# Nanobody mutations against a DUF211 domain-containing protein

The target was a DUF211 domain-containing protein from a Micrarchaeota archaeon.

Target sequence: MEDVRVRKIVLDVLKPMEPSILEVARNITALEGVDGVYIDLLEIDKKVENVKIAVRGKNLSYFEINQVIESTGATIHSIDHAYTVREGTPRYEGFD

Starting nanobody, numbered sequentially along the chain: QVQLQESGGGLVQAGGSLRLSCAASGIISSNSVMAWYRQTPGKQRERIAIIFKRGNSIYVDSVKGRFTISRDDAKNTMYLQMNSLIPEDTAVYYCNLIEERDPSILKFWGRGTQVTVSS

Here is the predicted structure of the unmutated complex.
Amino acid sequence: MEDVRVRKIVLDVLKPMEPSILEVARNITALEGVDGVYIDLLEIDKKVENVKIAVRGKNLSYFEINQVIESTGATIHSIDHAYTVREGTPRYEGFD
Amino acid sequence: QVQLQESGGGLVQAGGSLRLSCAASGIISSNSVMAWYRQTPGKQRERIAIIFKRGNSIYVDSVKGRFTISRDDAKNTMYLQMNSLIPEDTAVYYCNLIEERDPSILKFWGRGTQVTVSS
Repeated sequence: MEDVRVRKIVLDVLKPMEPSILEVARNITALEGVDGVYIDLLEIDKKVENVKIAVRGKNLSYFEINQVIESTGATIHSIDHAYTVREGTPRYEGFD
Repeated sequence: QVQLQESGGGLVQAGGSLRLSCAASGIISSNSVMAWYRQTPGKQRERIAIIFKRGNSIYVDSVKGRFTISRDDAKNTMYLQMNSLIPEDTAVYYCNLIEERDPSILKFWGRGTQVTVSS
């Protein structure tokens, strides 16, 4: 029973025009275990935005991140990148 | 199994305040979120506020600045303070608990409490 920690997730997300990507980023950053978030706006339709959301942290909760995203009416299309480590693994700058 | 009981609904004049409570019976997982929804007849149930374990919260625009969600984990109780009420806030309000029980997501609902705001 090993405790695997999620350090980074990159999500492909389709969201409504509101709330703004700034507000979405703030709400994700407020979650426990999150160190930083950035969001790239990839494409705009009349009613929706396709964004890439990158989240870094010490112990990310996909469950909570998804709840923030769903609260906007958005849908996660895919997890494009995931980085996990075994609990207690030292940070290695070149590997991260 | 978790059961949810809402209280605090009723009739209130526009501009007034109400405080809703949602008591949970049973043990709540540490990986959980709680939310308030509301529903008017003929419309879909709308999530209006959600609160995370750390206490941070998110609101829909129509209630921001007027409603405050909070939780007291020691009492297994969530609250919704509703200020500056307007007739458009009239709805049945539902308590919602969402738990991650790997690999499953479990959702629990209260039976609802009516809030009526008169002009």

All structures and binding outcomes here are predictions, with no experimental measurements behind them.

## Step 1: Ala54, Thr105, Glu106

Alanine in place of Arg54, threonine in place of Ile105 and glutamate in place of Leu106 were predicted to be tolerated. Arg54, in CDR2, had hydrogen-bonded to the backbone of target Ala30 and Leu31, whereas alanine only grazed target Glu32. Those bonds appeared dispensable, although new contacts elsewhere may have compensated. Thr105 still rested on target Phe63, and position 106 stayed off the interface. The starting design remained the parent.

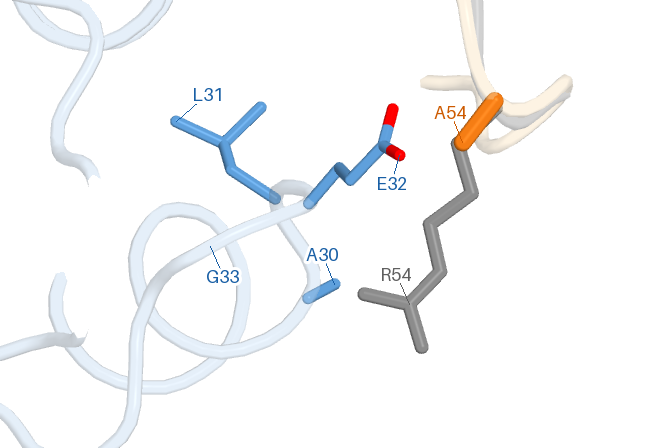
Alanine (orange) in place of Arg54 (gray), with target Ala30, Leu31 and Glu32 (blue). Here and below, any dashes link polar atoms that lie close in one sampled model; only those that persist from model to model count as bonds in the text.

## Step 2: Lys54, Met98, Gly103

The calculation favored lysine in place of Arg54, methionine in place of Ile98 and glycine in place of Pro103. Lys54 gave up the backbone bonds but stayed against target Glu32. Met98, in CDR3, kept contact with target Phe63 and also reached target Gln67, plausibly through its longer, flexible chain. Gly103 made no stable contact. Binder Arg47 gained a hydrogen bond to target Ser71, and binder Ile50 met target Gln67. No mutation could be credited alone, and all three entered the new parent.

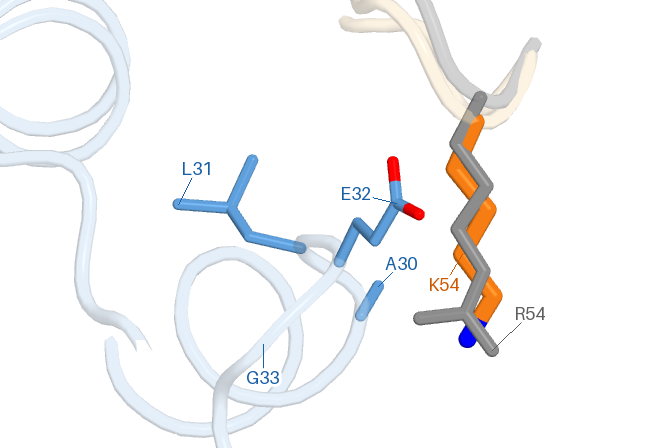
Lysine in place of Arg54, with target Ala30, Leu31 and Glu32.

## Step 3: Ala54, Thr105, Asp107

Alanine in place of Lys54, threonine in place of Ile105 and aspartate in place of Lys107 left predicted binding essentially unchanged, and the parent was kept. Ala54 still touched target Glu32, Thr105 still touched target Phe63, and position 107 had no steady partner. A positive charge at position 54 therefore seemed unnecessary, despite the acidic neighbor.

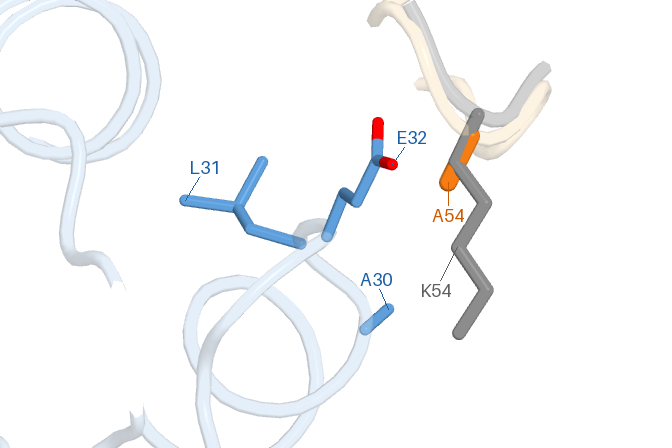
Alanine in place of Lys54, with target Ala30, Leu31 and Glu32.

## Step 4: Gly52, His54, Met105

Glycine in place of Phe52, histidine in place of Lys54 and methionine in place of Ile105 were predicted to be severely damaging. No reliable complex emerged. In the parent, the Phe52 ring lay against target Leu31, Glu64, Gln67 and Val68, so removing it probably left a partly hydrophobic patch uncovered.

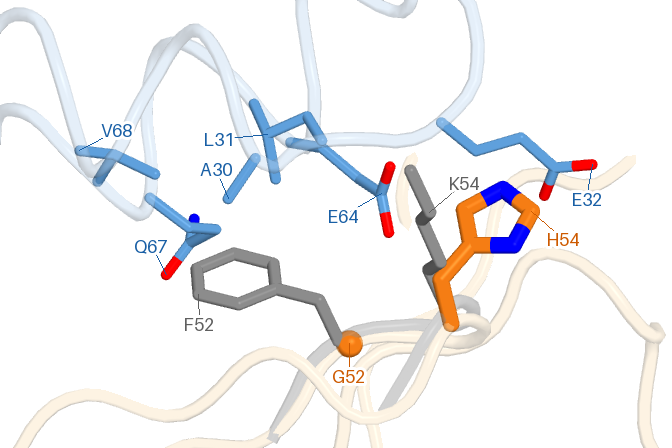
Gly52 and His54 overlaid on the parent's pose, with target Leu31, Glu32 and Val68.

## Step 5: Ile31, Tyr52, Lys98

The calculation strongly disfavored isoleucine in place of Asn31, tyrosine in place of Phe52 and lysine in place of Met98. The nanobody could not be placed with confidence. Its Asn31 had only brushed the target, so likelier causes were a buried hydroxyl at position 52 or a charge where Met98 had met target Phe63.

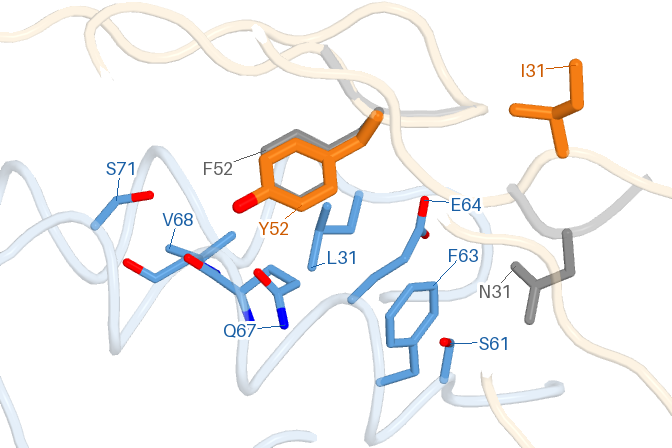
Tyr52 and Ile31 overlaid on the parent's pose, with target Leu31, Phe63 and Glu64.

## Step 6: His54, Leu98, Leu100

Histidine in place of Lys54, with leucine in place of both Met98 and Glu100, was predicted to weaken binding greatly. The binding geometry became uncertain. Lys54 had touched target Glu32, while Met98 and Glu100 had both leaned on target Phe63. Branched leucines may have fitted poorly around that ring despite being hydrophobic.

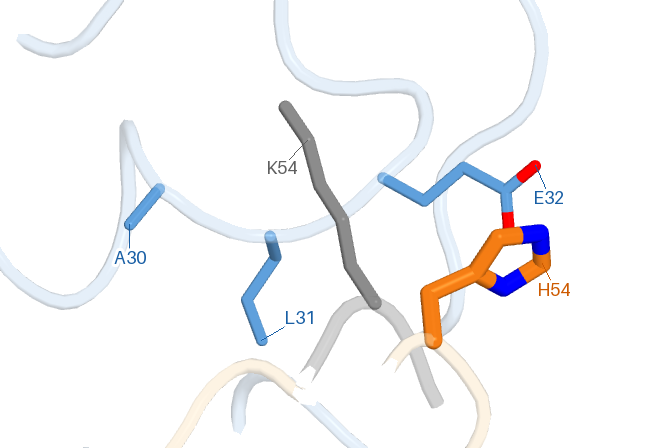
Histidine in place of Lys54, with target Ala30, Leu31 and Glu32.

## Step 7: Leu52, Tyr53, Leu105

Leucine in place of Phe52, tyrosine in place of Lys53 and leucine in place of Ile105 were heavily disfavored by the calculation, yielding no dependable pose. Lys53 had formed a salt bridge with target Glu32 and, through its own backbone, a hydrogen bond to target Glu64. Losing its charge, the broad face of Phe52, or both could explain the result.

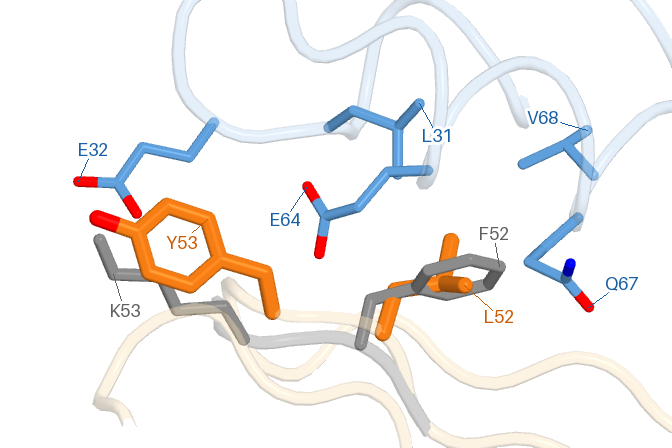
Leu52 and Tyr53 overlaid on the parent's pose, with target Glu32, Glu64 and Val68.

## Step 8: Asp31, Glu52, Arg98

Aspartate in place of Asn31, glutamate in place of Phe52 and arginine in place of Met98 were predicted to be highly damaging. No convincing arrangement was found. The parent's geometry would have put new negative charges near target Glu64 and a positive charge against target Phe63, suggesting repulsion and a cost for shedding water.

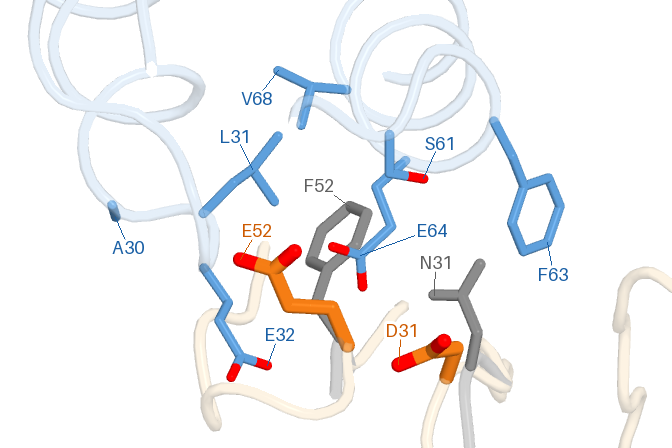
Glu52 and Asp31 overlaid on the parent's pose, with target Leu31, Phe63 and Glu64.

## Step 9: His50, Trp52, Phe56

Histidine in place of Ile50, tryptophan in place of Phe52 and phenylalanine in place of Asn56 were predicted to weaken binding sharply. Trp52 kept the old ring's partners and hydrogen-bonded to the backbone of target Glu64, while Phe56 spread beyond target Ala30 to Asn27 and Leu31. However, His50 only skimmed target Gln67, and binder Arg47 lost its hydrogen bonding to that residue. The added bulk may have disturbed the fit there.

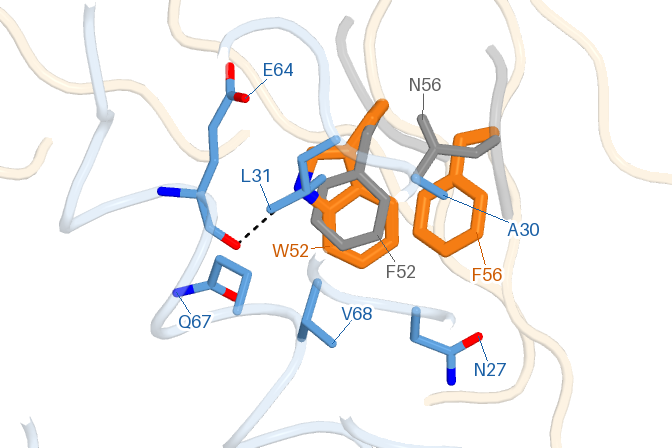
Trp52 and Phe56, with target Asn27, Ala30, Leu31 and Glu64.

## Step 10: Phe29, Thr104, Phe106

Phenylalanine in place of Ser29, threonine in place of Ser104 and phenylalanine in place of Leu106 were predicted to be advantageous, and this variant became the parent. None of these positions touched the target steadily before or after. Binder Lys53 lost its salt bridge to target Glu32, binder Met98 left target Gln67, and binder Asp102 approached the like-charged target Glu2. The contacts did not explain the gain, though altered CDR1 or CDR3 conformations might.

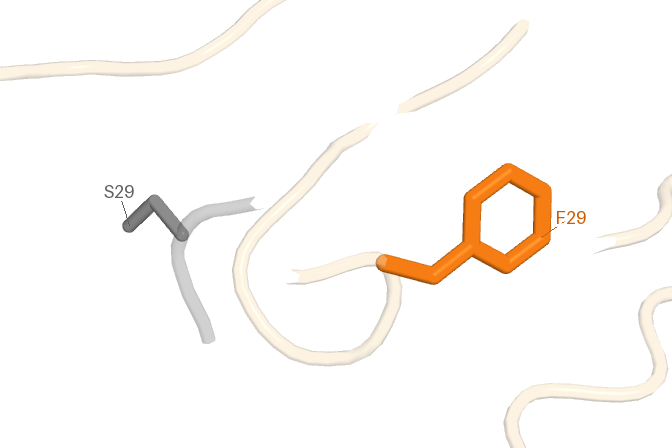
Phenylalanine in place of Ser29, with the earlier binder overlaid on the new pose and no target residue close enough to draw.

## Step 11: Gly52, Phe53, Ile98

The calculation strongly disfavored glycine in place of Phe52, phenylalanine in place of Lys53 and isoleucine in place of Met98. It found no trustworthy pose. Isoleucine had sat against target Phe63 in the starting design, which pointed toward the CDR2 mutations. A ring at position 53, where lysine had touched target Glu64, apparently could not replace the ring at 52.

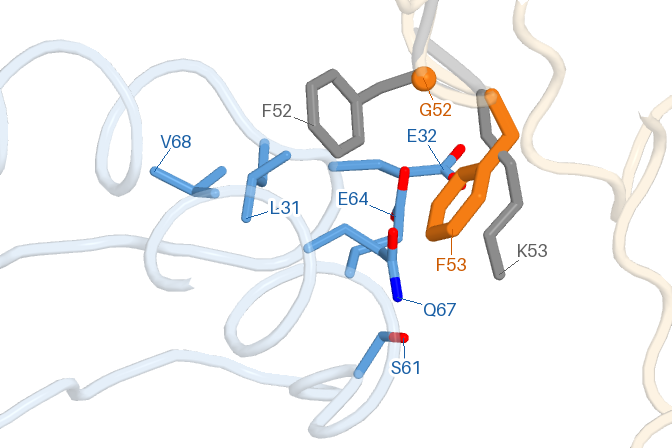
Gly52 and Phe53 overlaid on the parent's pose, with target Leu31, Glu64 and Val68.

## Step 12: Val50, Trp98, Leu105

Valine in place of Ile50, tryptophan in place of Met98 and leucine in place of Ile105 were predicted to weaken binding. The shorter Val50 lost target Gln67 and only grazed target Ser71. Trp98 and Leu105 stayed on target Phe63 without gaining partners, so the lost packing at position 50 was a plausible contributor.

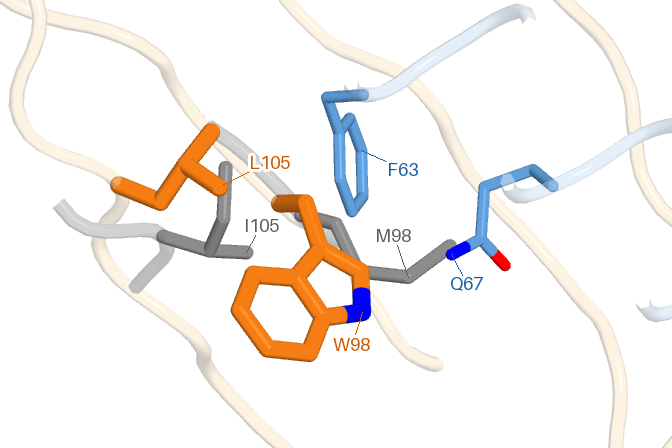
Trp98 and Leu105, with target Phe63 and Gln67.

## Step 13: Asn50, Arg56, Ser102

With asparagine in place of Ile50, arginine in place of Asn56 and serine in place of Asp102, predicted binding weakened greatly. The complex could not be modelled reliably. Any benefit from removing the charge near target Glu2 was apparently outweighed, perhaps by lost nonpolar packing on target Gln67 or crowding at target Ala30.

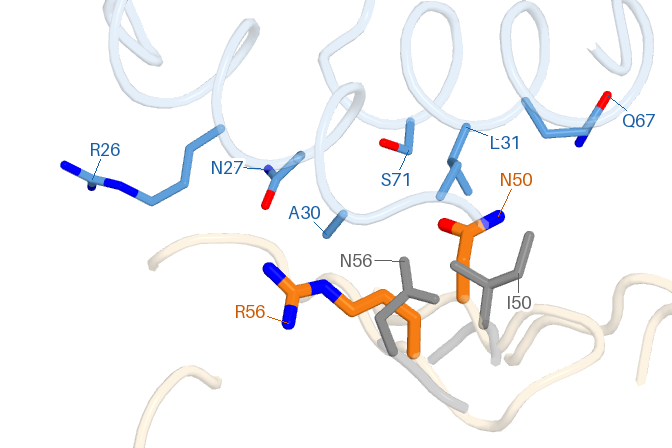
Arg56 and Asn50, with target Arg26, Ala30, Gln67 and Ser71.

## Step 14: Ile52, Val58, Pro105

Isoleucine in place of Phe52, valine in place of Ile58 and proline in place of Ile105 were predicted to be severely damaging, with no clear binding mode. Ile58 had covered target Asn27, Val68 and Ser71, sharing Val68 with binder Phe52. Shrinking both side chains probably loosened this packing, and proline may have distorted CDR3.

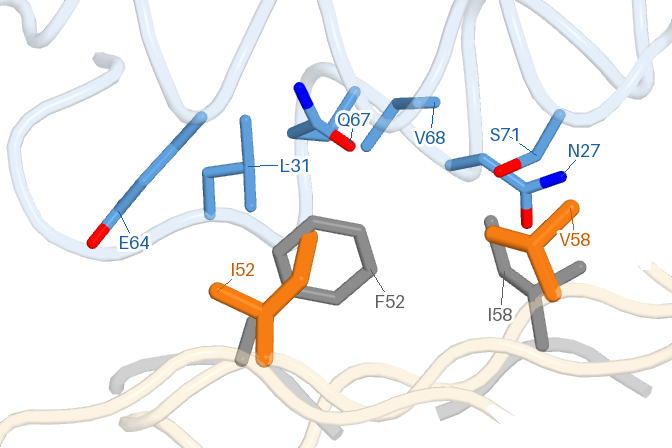
Ile52 and Val58, with target Asn27, Leu31, Val68 and Ser71.

## Step 15: Thr50, Trp52, Arg53

Threonine in place of Ile50, tryptophan in place of Phe52 and arginine in place of Lys53 were disfavored by the calculation. Thr50 traded packing on target Gln67 for a hydrogen bond to target Ser71. Trp52 again kept the ring's partners, but Arg53 lost lysine's contacts with target Glu64. The new bond seemed insufficient to offset the losses.

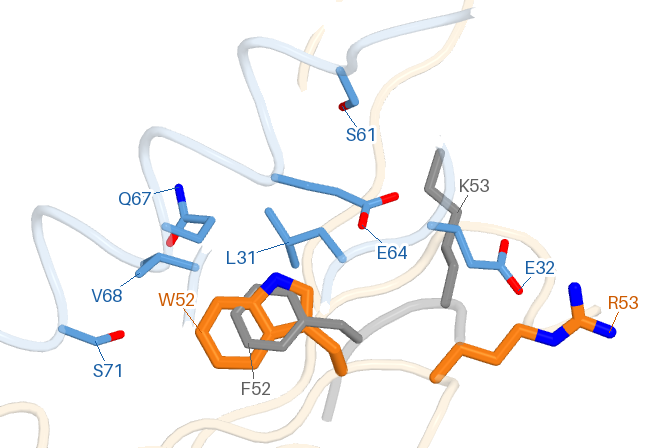
Trp52 and Arg53, with target Leu31, Glu64, Gln67 and Val68.

## Step 16: Trp56, His58, Leu105

Tryptophan in place of Asn56, histidine in place of Ile58 and leucine in place of Ile105 were predicted to weaken binding drastically. The nanobody's placement was uncertain. Tryptophan may have been too bulky beside target Ala30, and polar histidine a poor substitute for isoleucine against target Val68.

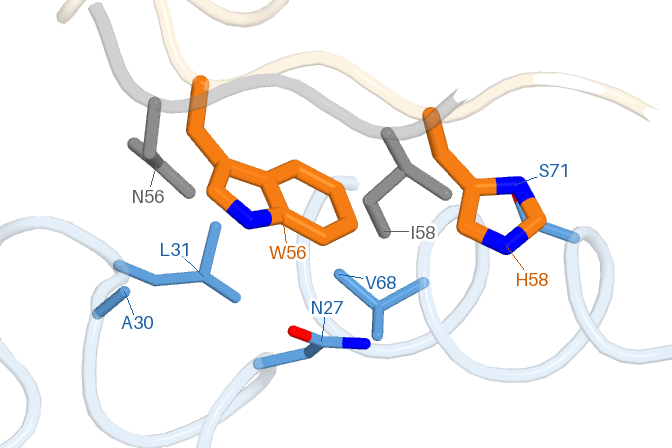
Trp56 and His58, with target Asn27, Ala30 and Val68.

## Step 17: Thr56, Met58, Val105

The calculation heavily disfavored threonine in place of Asn56, methionine in place of Ile58 and valine in place of Ile105. Thr56 added a hydrogen bond to the backbone of target Ala30, and Val105 stayed on target Phe63. Met58 kept target Val68 and Ser71 but lost Asn27. These modest changes did not account for so large a decline.

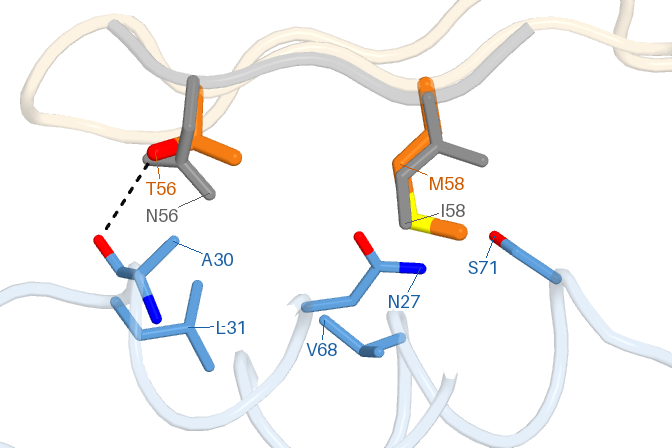
Met58 and Thr56, with target Asn27, Ala30, Val68 and Ser71.

## Step 18: Leu54, Gln98, Arg102

Leucine in place of Lys54, glutamine in place of Met98 and arginine in place of Asp102 were predicted to be damaging. Leu54 kept target Glu32 and Gln98 kept target Phe63, while Arg102 removed the like-charge pairing with target Glu2 without finding a partner. Chemical mismatch was a possible cause, with a nonpolar chain beside an acid and an amide against a hydrophobic ring.

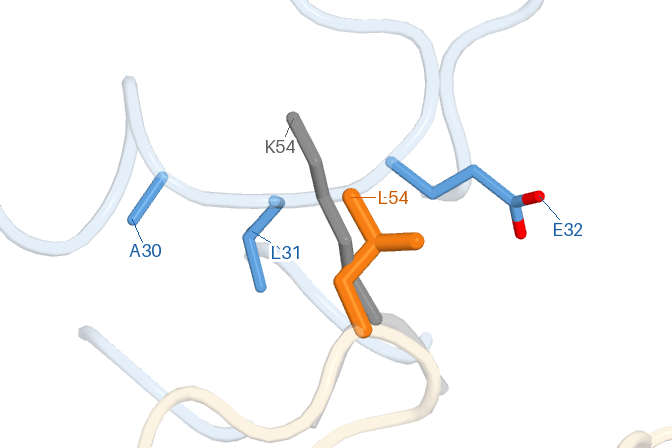
Leucine in place of Lys54, with target Ala30, Leu31 and Glu32.

## Step 19: Ile54, Met56, Tyr58

Isoleucine in place of Lys54, methionine in place of Asn56 and tyrosine in place of Ile58 were strongly disfavored by the calculation. No credible complex resulted. Tyrosine may have overfilled the space against target Asn27, Val68 and Ser71, although the mutations beside target Glu32 and Ala30 could also have contributed.

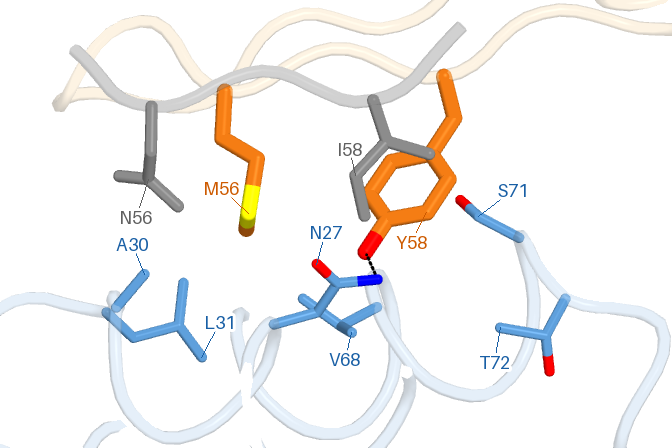
Tyr58 and Met56, with target Asn27, Ala30, Val68 and Ser71.

## The final design and the target's preferences

The best design came from step 10. It carried Lys54, Met98 and Gly103 from step 2, together with Phe29, Thr104 and Phe106. The calculation favored it over the start by a wide margin, with moderate confidence in the modelled interface.

Final sequence: QVQLQESGGGLVQAGGSLRLSCAASGIIFSNSVMAWYRQTPGKQRERIAIIFKKGNSIYVDSVKGRFTISRDDAKNTMYLQMNSLIPEDTAVYYCNLMEERDGTIFKFWGRGTQVTVSS

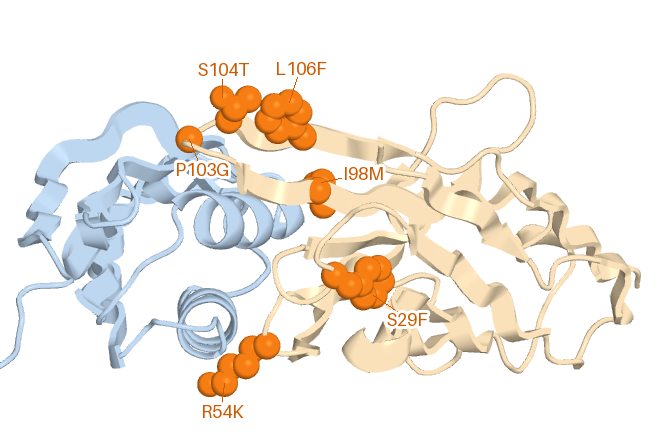
The final complex, with the target in pale blue, the binder in pale orange and side chains that differ from the start as orange spheres.

The predictions favored a binder that covered the target's helical face with closely fitting nonpolar side chains. In CDR2, this meant phenylalanine at 52 against target Leu31, Glu64, Gln67 and Val68, isoleucine at 50 against target Gln67, and isoleucine at 58 against target Asn27, Val68 and Ser71. Binder Val33, Met98 and Ile105 gathered around target Phe63, with threonine also tolerated at 105. Hydrogen bonds ran from framework Arg47 to target Gln67 and Ser71, and from the backbone of binder Lys53 to target Glu64. Compact asparagine was preferred at binder position 56, while 54 accepted lysine or alanine.

The predictions argued against replacing binder Ile50, Phe52, Lys53, Asn56 or Ile58, since every variant that did so was disfavored, although no mutation was tested alone. Extra aromatic bulk at the interface, charges at binder positions 52 or 98, and hydrogen bonds gained at the expense of packing all accompanied weaker predicted binding. Loop positions outside the contact surface offered more room for change.